Sequence edits in a minibinder against a DUF4440 domain-containing protein

The target was a DUF4440 domain-containing protein from Actinomycetes.

Target sequence: MVGKDVERVIGNELRLLTPAVRRSAEQVEKLLHPDFVEFGSSGRRWDRRAMVAAIGNELTDSEAPDVAEMRGLSDAVVLVTYLTDRTGRRARRSSLWRKADDGTWLLYFHQGTPLPT

Starting binder sequence: GEVLRVSFILEEDGRLYLVVAVRDDSGRVEHYVFRVRPNDPSHRTREGWRERLAAVGFSESEIESVLDSEEMRALL

Predicted starting complex, target first:
């Protein structure tokens, strides 16, 4: 895992947590793998098409986490984990990034798991 | 484990992150990314960073390696 790849994956995760990026279908599409799936913290399954259509409609800002852990599972697969807290609604999150043939890193899978309240 | 690298990432929106690469006991390399808030006094002290690093499970030797790095000296 080279340092440039680490920076690309971190930057990409953080862009998806940025309100302006989330409101741009074009920018979101460039970050999502064609086979992207998310299990949201509500338990709902989102595919790429559904996520692009919905991610920009949220009215509340997402805050970038204070700490994220990254694990290079291979030269082409990175696991990112972190905690989010949206006004007391906390969730642990996992993102799986895959390196495409052209060297770009695309989000392949995301899961949010709500913490007990 | 062993701290392999400490570096900063500055995002285009101004957010600053500290990146720490660690080799664990199995030989795998893990990266930890910490948001740096330079205006928070606790982000400007060794004790504040010791607490953050300990909270994610860094050992005492790993913590000392991070705190003694050139990158941390520039922050502290």

Every complex described here was modelled and every binding outcome predicted from those models, so neither comes from measurement.

The first variant, His31Asn/Tyr32Ile in the binder's third strand, scored level with the starting design, which remained the parent sequence. Asn31 kept the histidine's contact with target Val6 and its main-chain hydrogen bond to target Met70, a bond that needs no particular side chain. Ile32 still lay against target Glu69 but lost the tyrosine's hydrogen bond to it, apparently at little cost.

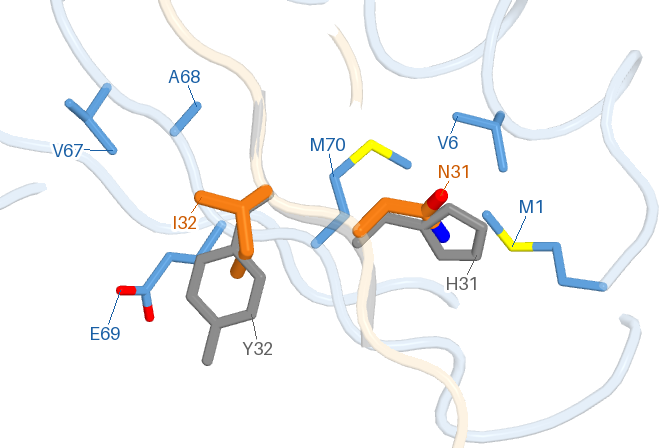
His31Asn/Tyr32Ile, with old side chains in gray, new ones in orange, and target residues including Val6, Glu69 and Met70 in blue. Here and below, any dashes link polar atoms that lie close in one sampled model; the text follows the consensus of the predictions, so the two can differ.

Tyr17Ile/Arg37Leu left predicted affinity about where it was and was not kept. In the second strand, Ile17 only grazed target Leu14, where the tyrosine had rested. In the loop after the third strand, Leu37 gave up the arginine's salt bridges to target Glu63 and Asp66. Those charge pairs may have been worth little, as is common where water competes for them.

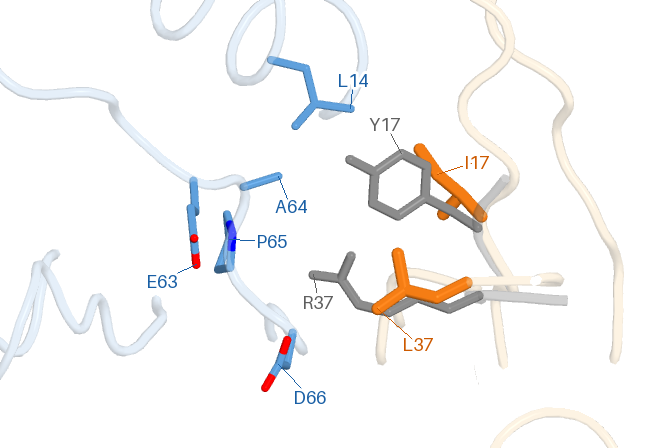
Tyr17Ile/Arg37Leu with target Leu14, Glu63 and Asp66.

With Glu11Asp/Val19Ala, predicted binding was essentially unchanged, and the parent sequence stood. Both original residues were marginal contacts: Glu11, in the first strand, brushed target Gly11 and Leu14, and Val19, in the second, brushed target Val6 and Ile10. The shorter replacements retained only a light touch between Asp11 and Leu14, while binder Arg15 settled against target Ala64.

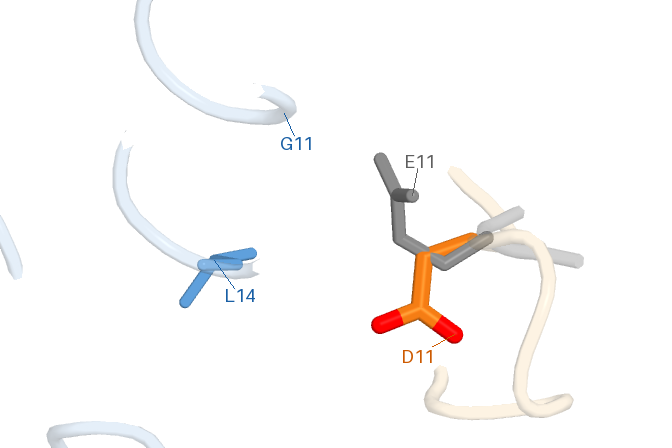
Glu11Asp beside target Gly11 and Leu14.

Phe34Ser/Arg37Lys scored far below the parent sequence. Binder Phe34 had covered target Val67, and Arg37 had paired with target Glu63 and Asp66, but the variant could not be placed reliably enough to read new contacts. Since lysine preserves the charge and even leucine had been tolerated at 37, losing the third-strand phenyl ring was the likelier cause.

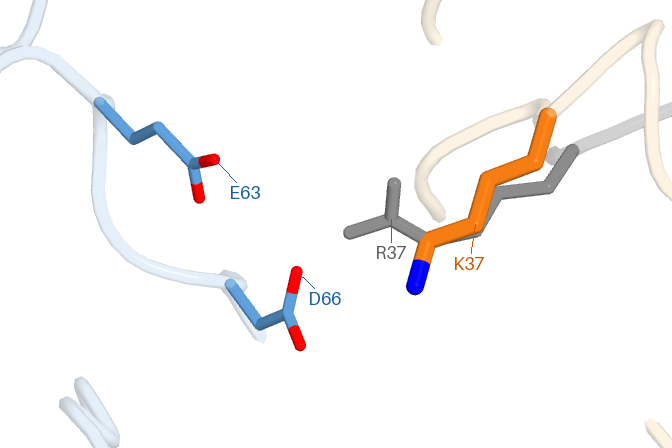
Arg37Lys with target Glu63 and Asp66.

Glu30Tyr/Tyr32Val produced a large increase in predicted affinity and became the parent sequence. In the third strand, Glu30 had formed a salt bridge with target Arg71 but also sat near the like charge of target Glu69. Tyr30 lay against Arg71 without that charge, plausibly relieving repulsion while offering the arginine an aromatic face. Val32 made only glancing contact with target Val67, Ala68 and Glu69. Elsewhere, Arg52 in the binder's first helix gained a salt bridge to target Asp66 and a hydrogen bond to its backbone. The benefit could not be assigned to either edit alone.

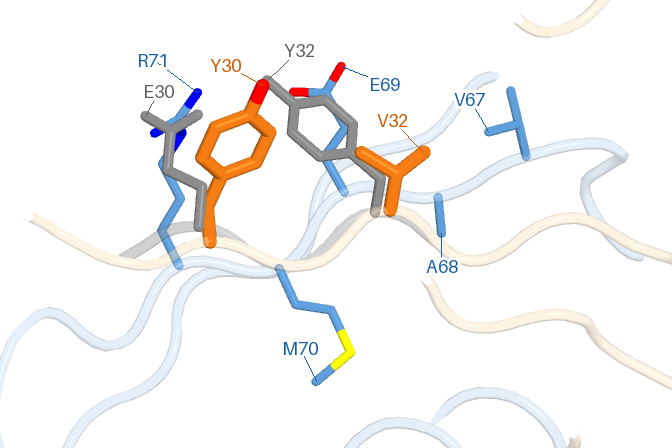
Glu30Tyr/Tyr32Val along the target strand from Val67 to Arg71.

Arg35Tyr made the modelled interaction stronger and was carried forward. At this third-strand position, the tyrosine preserved the arginine's packing and main-chain hydrogen bond with target Asp66 and also reached target Ala64. Binder Arg37 gained a hydrogen bond to the backbone of that alanine. The ring probably helped seat this part of the binder against the target loop.

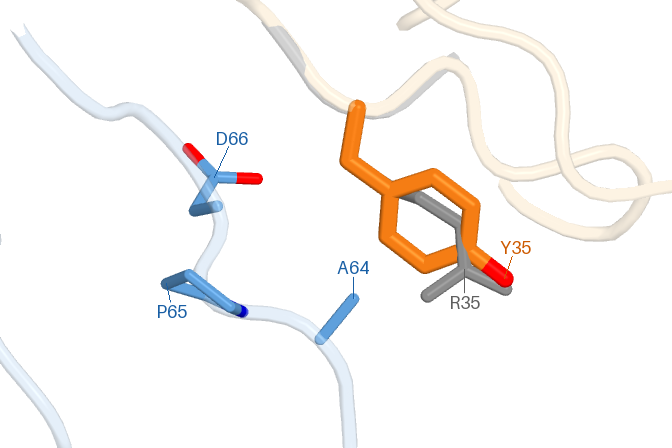
Arg35Tyr beside target Ala64, Pro65 and Asp66.

After Arg52Phe, predicted binding was much weaker, and the edit was dropped. The helix arginine had held target Asp66 by both its charge and its backbone, neither of which a phenyl ring can do. That loss was a reasonable explanation, although the modelled complex was too uncertain to show where the phenylalanine went.

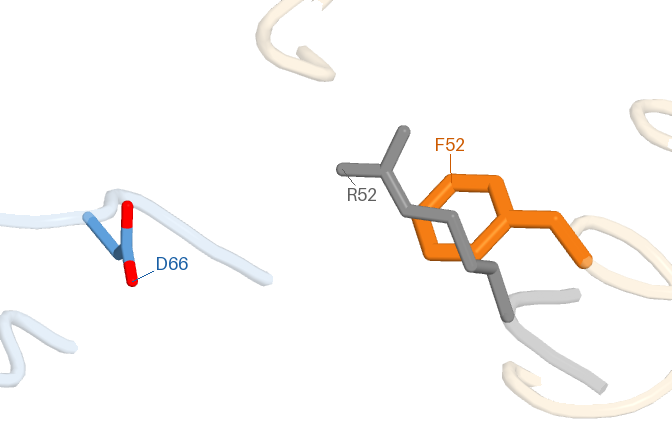
Arg52Phe with target Asp66.

Ile9Met/Glu11Met scored above the parent sequence and replaced it. Both first-strand positions faced the target helix. Met9 kept the isoleucine's contact with target Glu7 and added Ile10. Glu11, which by now formed a salt bridge with target Arg15, gave way to a methionine lying across target Gly11, Leu14 and Arg15. Binder Glu12 took over the salt bridge, and Val32 made fuller contact with target Glu69. Together, the flexible nonpolar side chains seemed to cover more of the helix without sacrificing the charge pair.

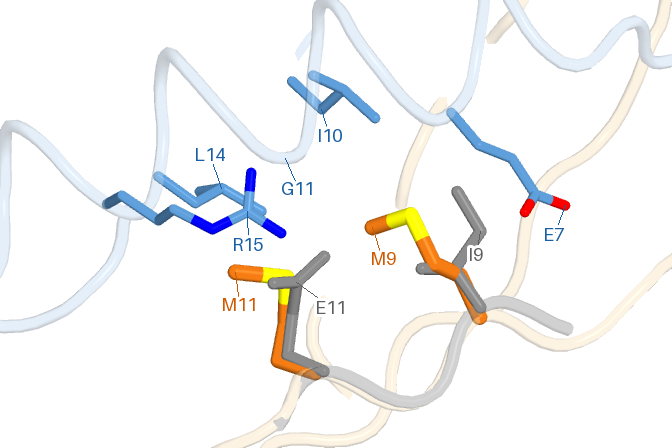
Ile9Met/Glu11Met with target Glu7, Ile10, Gly11, Leu14 and Arg15.

Phe34Thr/Arg52Glu decreased predicted affinity. Thr34 only skimmed target Asp66 and Val67, and Glu52, now carrying the same charge as Asp66, lost the arginine's hold on it. Binder Val32, Tyr35 and Arg37 also lost contacts with target Glu69, Ala64 and Glu63, respectively, suggesting a general loosening to which either edit could have contributed. The contacts did not explain why this pair cost less than Arg52Phe alone.

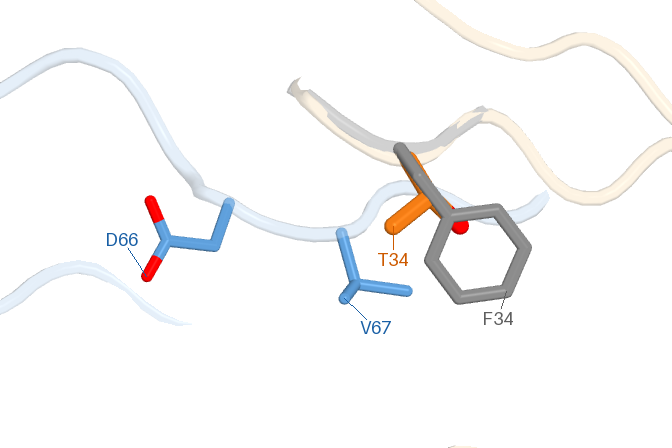
Phe34Thr beside target Asp66 and Val67.

For Arg5His/Arg15Glu, the modelled interaction was about as strong as before, and the parent sequence was retained. First-strand position 5 made no lasting target contact with either residue. In the second strand, binder Arg15 had donated a hydrogen bond to the backbone of target Leu14, which glutamate could not replace. Binder Arg37 lost its bond to target Ala64, while binder Asp24 gained a salt bridge to target Arg71, perhaps offsetting the losses.

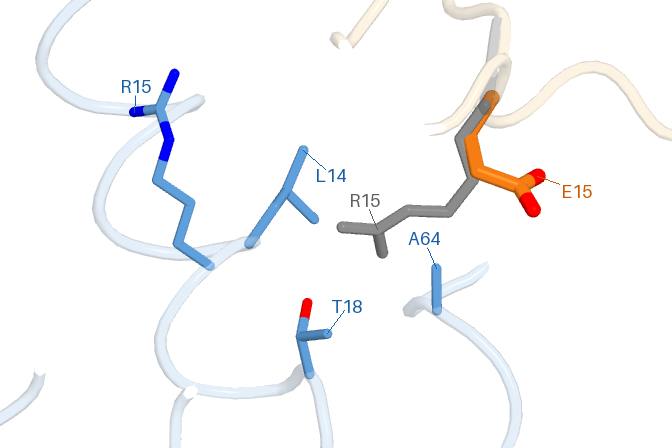
The binder edit Arg15Glu with target Leu14, Arg15, Thr18 and Ala64.

Arg5Gln/His43Asp scored on a par with the parent sequence and was not adopted. Position 5 again stayed clear of the target, and loop residue 43 lost a faint contact with target Asp66. Binder Arg15 gained a hydrogen bond to target Thr18, whereas Tyr35 let go of target Ala64 and Arg37 lost its links to target Glu63 and Ala64. These contacts with the target loop therefore looked fairly expendable.

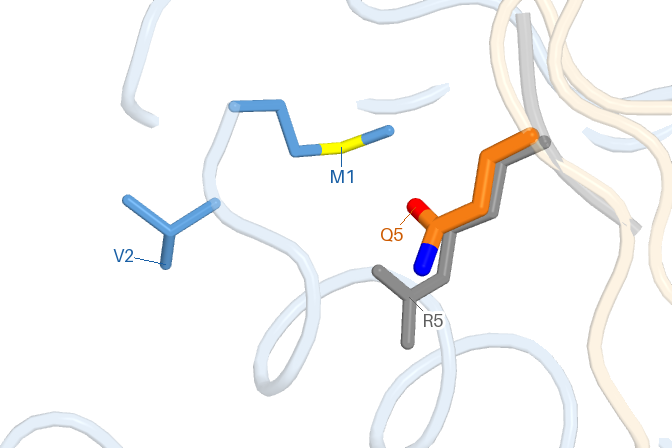
Arg5Gln with target Met1 and Val2.

His31Tyr/His43Ser weakened predicted binding. Tyr31 kept the contact with target Val6 and the main-chain bond to Met70 while adding target Met1, and Ser43 no longer brushed target Asp66. Binder Arg15 and Asp24 gained polar contacts with target Thr18 and Arg71, while Arg37 lost its bond to target Ala64. These changes did not readily account for the decline. The earlier tolerance of aspartate at 43 cast some suspicion on the bulkier ring at 31.

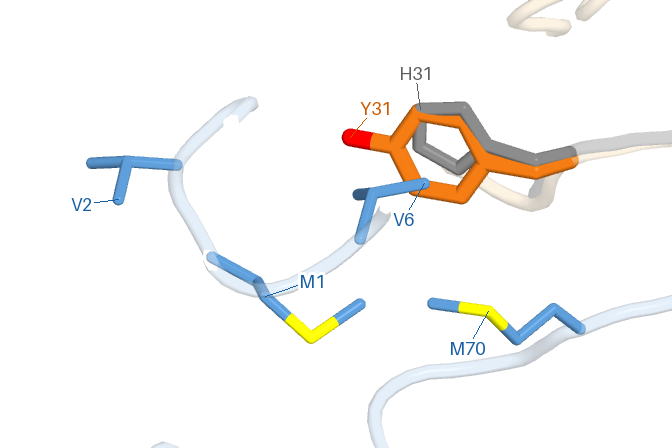
His31Tyr among target Met1, Val2, Val6 and Met70.

With Val33Ala, the modelled interaction got weaker. The main-chain hydrogen bond from this third-strand position to target Ala68 survived, but alanine could not reach Ile10 on the target helix, and binder Glu12 lost its salt bridge to target Arg15. New contacts from binder Tyr17 to target Pro65 and from His31 to target Met70 did not make up the difference. Strand pairing apparently needed nonpolar packing alongside it.

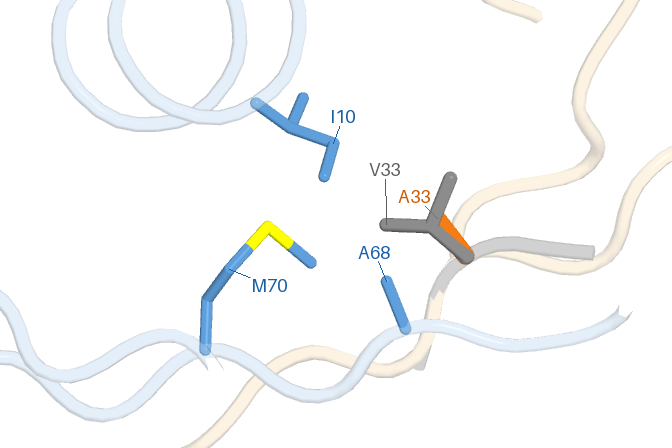
Val33Ala with target Ile10, Ala68 and Met70.

Tyr30Gln scored below the parent sequence. Glutamine still lay against target Arg71, so the contacts alone did not distinguish the two. Because both residues are neutral, the result suggested that tyrosine offered more than the absence of the original negative charge, perhaps a broader surface or a cation–π interaction with the arginine.

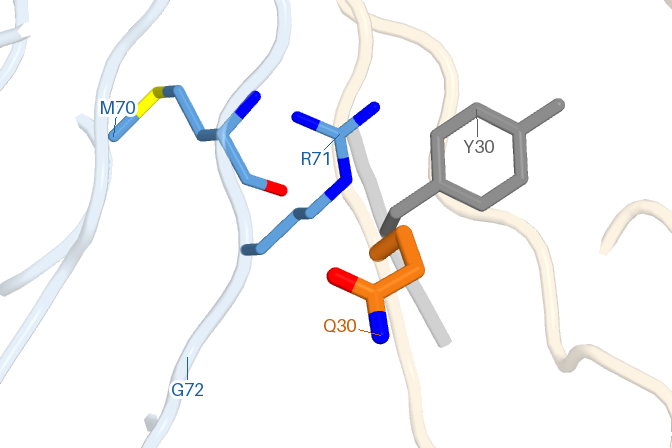
Tyr30Gln beside target Met70, Arg71 and Gly72.

Phe34Asn lowered predicted affinity. The small polar side chain made only slight contact with target Asp66 and Val67, where the ring had sat firmly on the valine. Binder Val32 lost its packing with target Glu69, and Tyr35 and Arg37 lost theirs or their hydrogen bonding with target Ala64. This single edit isolated position 34 and, in line with the serine and threonine variants, pointed to a need for a large hydrophobic group.

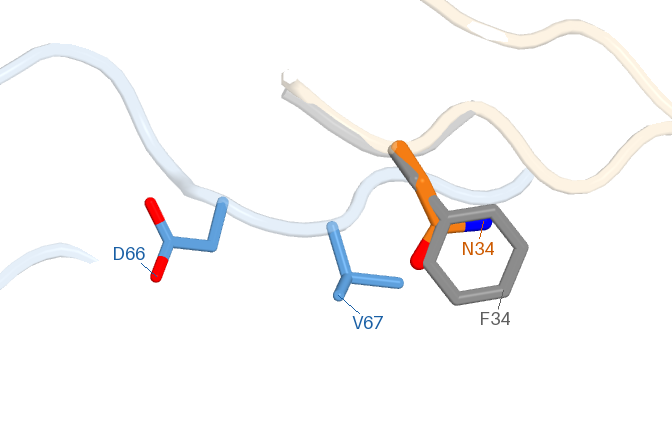
Phe34Asn with target Asp66 and Val67.

Met11Asn/Arg15Asn gave weaker predicted binding. Asn11 merely grazed target Leu14, in place of methionine's spread across target Gly11, Leu14 and Arg15, and binder Asn15 lost the hydrogen bond to the Leu14 backbone. That bond had disappeared without a net penalty in the Arg15Glu variant, so reduced packing at 11 was the more plausible cause, though the edits were not separated.

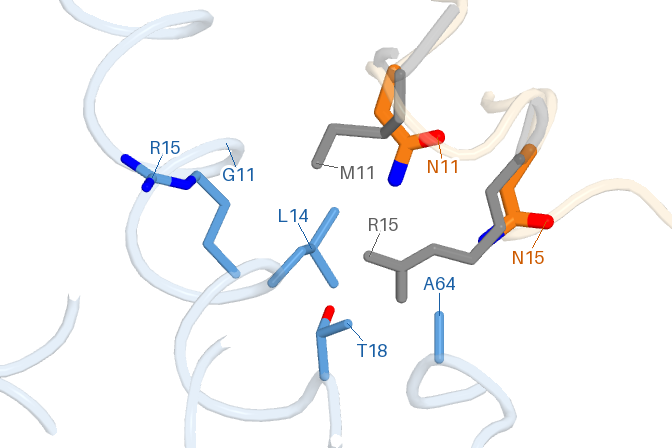
Met11Asn/Arg15Asn with target Gly11, Leu14, Arg15 and Thr18.

Ala21Lys made the modelled interaction weaker. Neither residue at this second-strand position made a persistent contact with the target, leaving the result unexplained by the interface. A long, charged side chain may simply have fitted poorly where the binder had accommodated a methyl group.

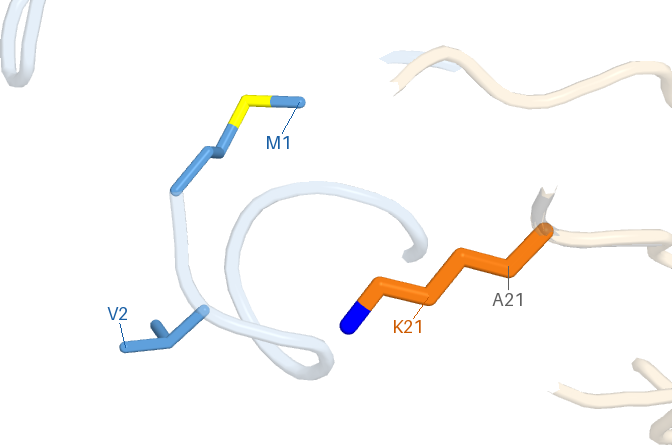
Ala21Lys with target Met1 and Val2.

The best design overall carried Ile9Met/Glu11Met/Glu30Tyr/Tyr32Val/Arg35Tyr. It scored far above the starting design, and its interface was predicted with confidence.

Final binder sequence: GEVLRVSFMLMEDGRLYLVVAVRDDSGRVYHVVFYVRPNDPSHRTREGWRERLAAVGFSESEIESVLDSEEMRALL

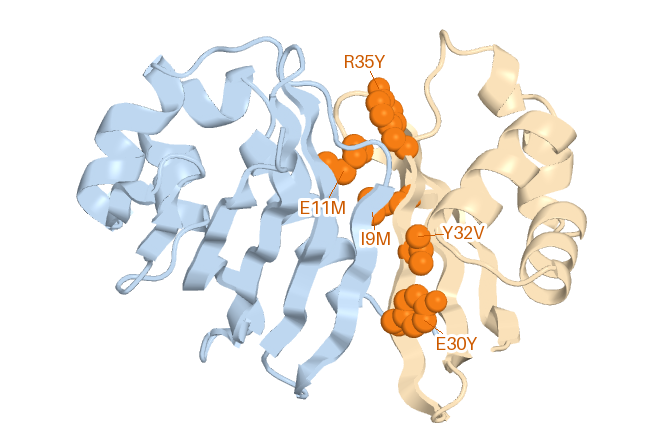
The whole final complex, with the target in pale blue, the binder in pale orange and the side chains that differ from the start as orange spheres.

Taken together, the predictions favored a binder whose third strand paired with the target, through main-chain bonds from positions 31, 33 and 35 to target Met70, Ala68 and Asp66. Along that strand they favored tyrosine at 30 against target Arg71, valine at 33 reaching target Ile10, phenylalanine at 34 over target Val67, and tyrosine at 35 beside target Ala64 and Asp66. Flanking it, the preferred residues were arginine at 52 to hold target Asp66 and methionines at 9 and 11, introduced together, to cover the target helix from Glu7 to Arg15.

The predictions argued against small polar residues at binder position 34, trimming 33 to alanine, giving up the ring at 30, replacing Arg52, and placing lysine at 21. On the less direct evidence of paired edits, they also disfavored an acid at 30 near target Glu69, asparagine at 11 and tyrosine at 31. Binder positions 5, 15, 17, 19, 32, 37 and 43 each accepted at least one substitution within a pair, and appeared to leave the most freedom.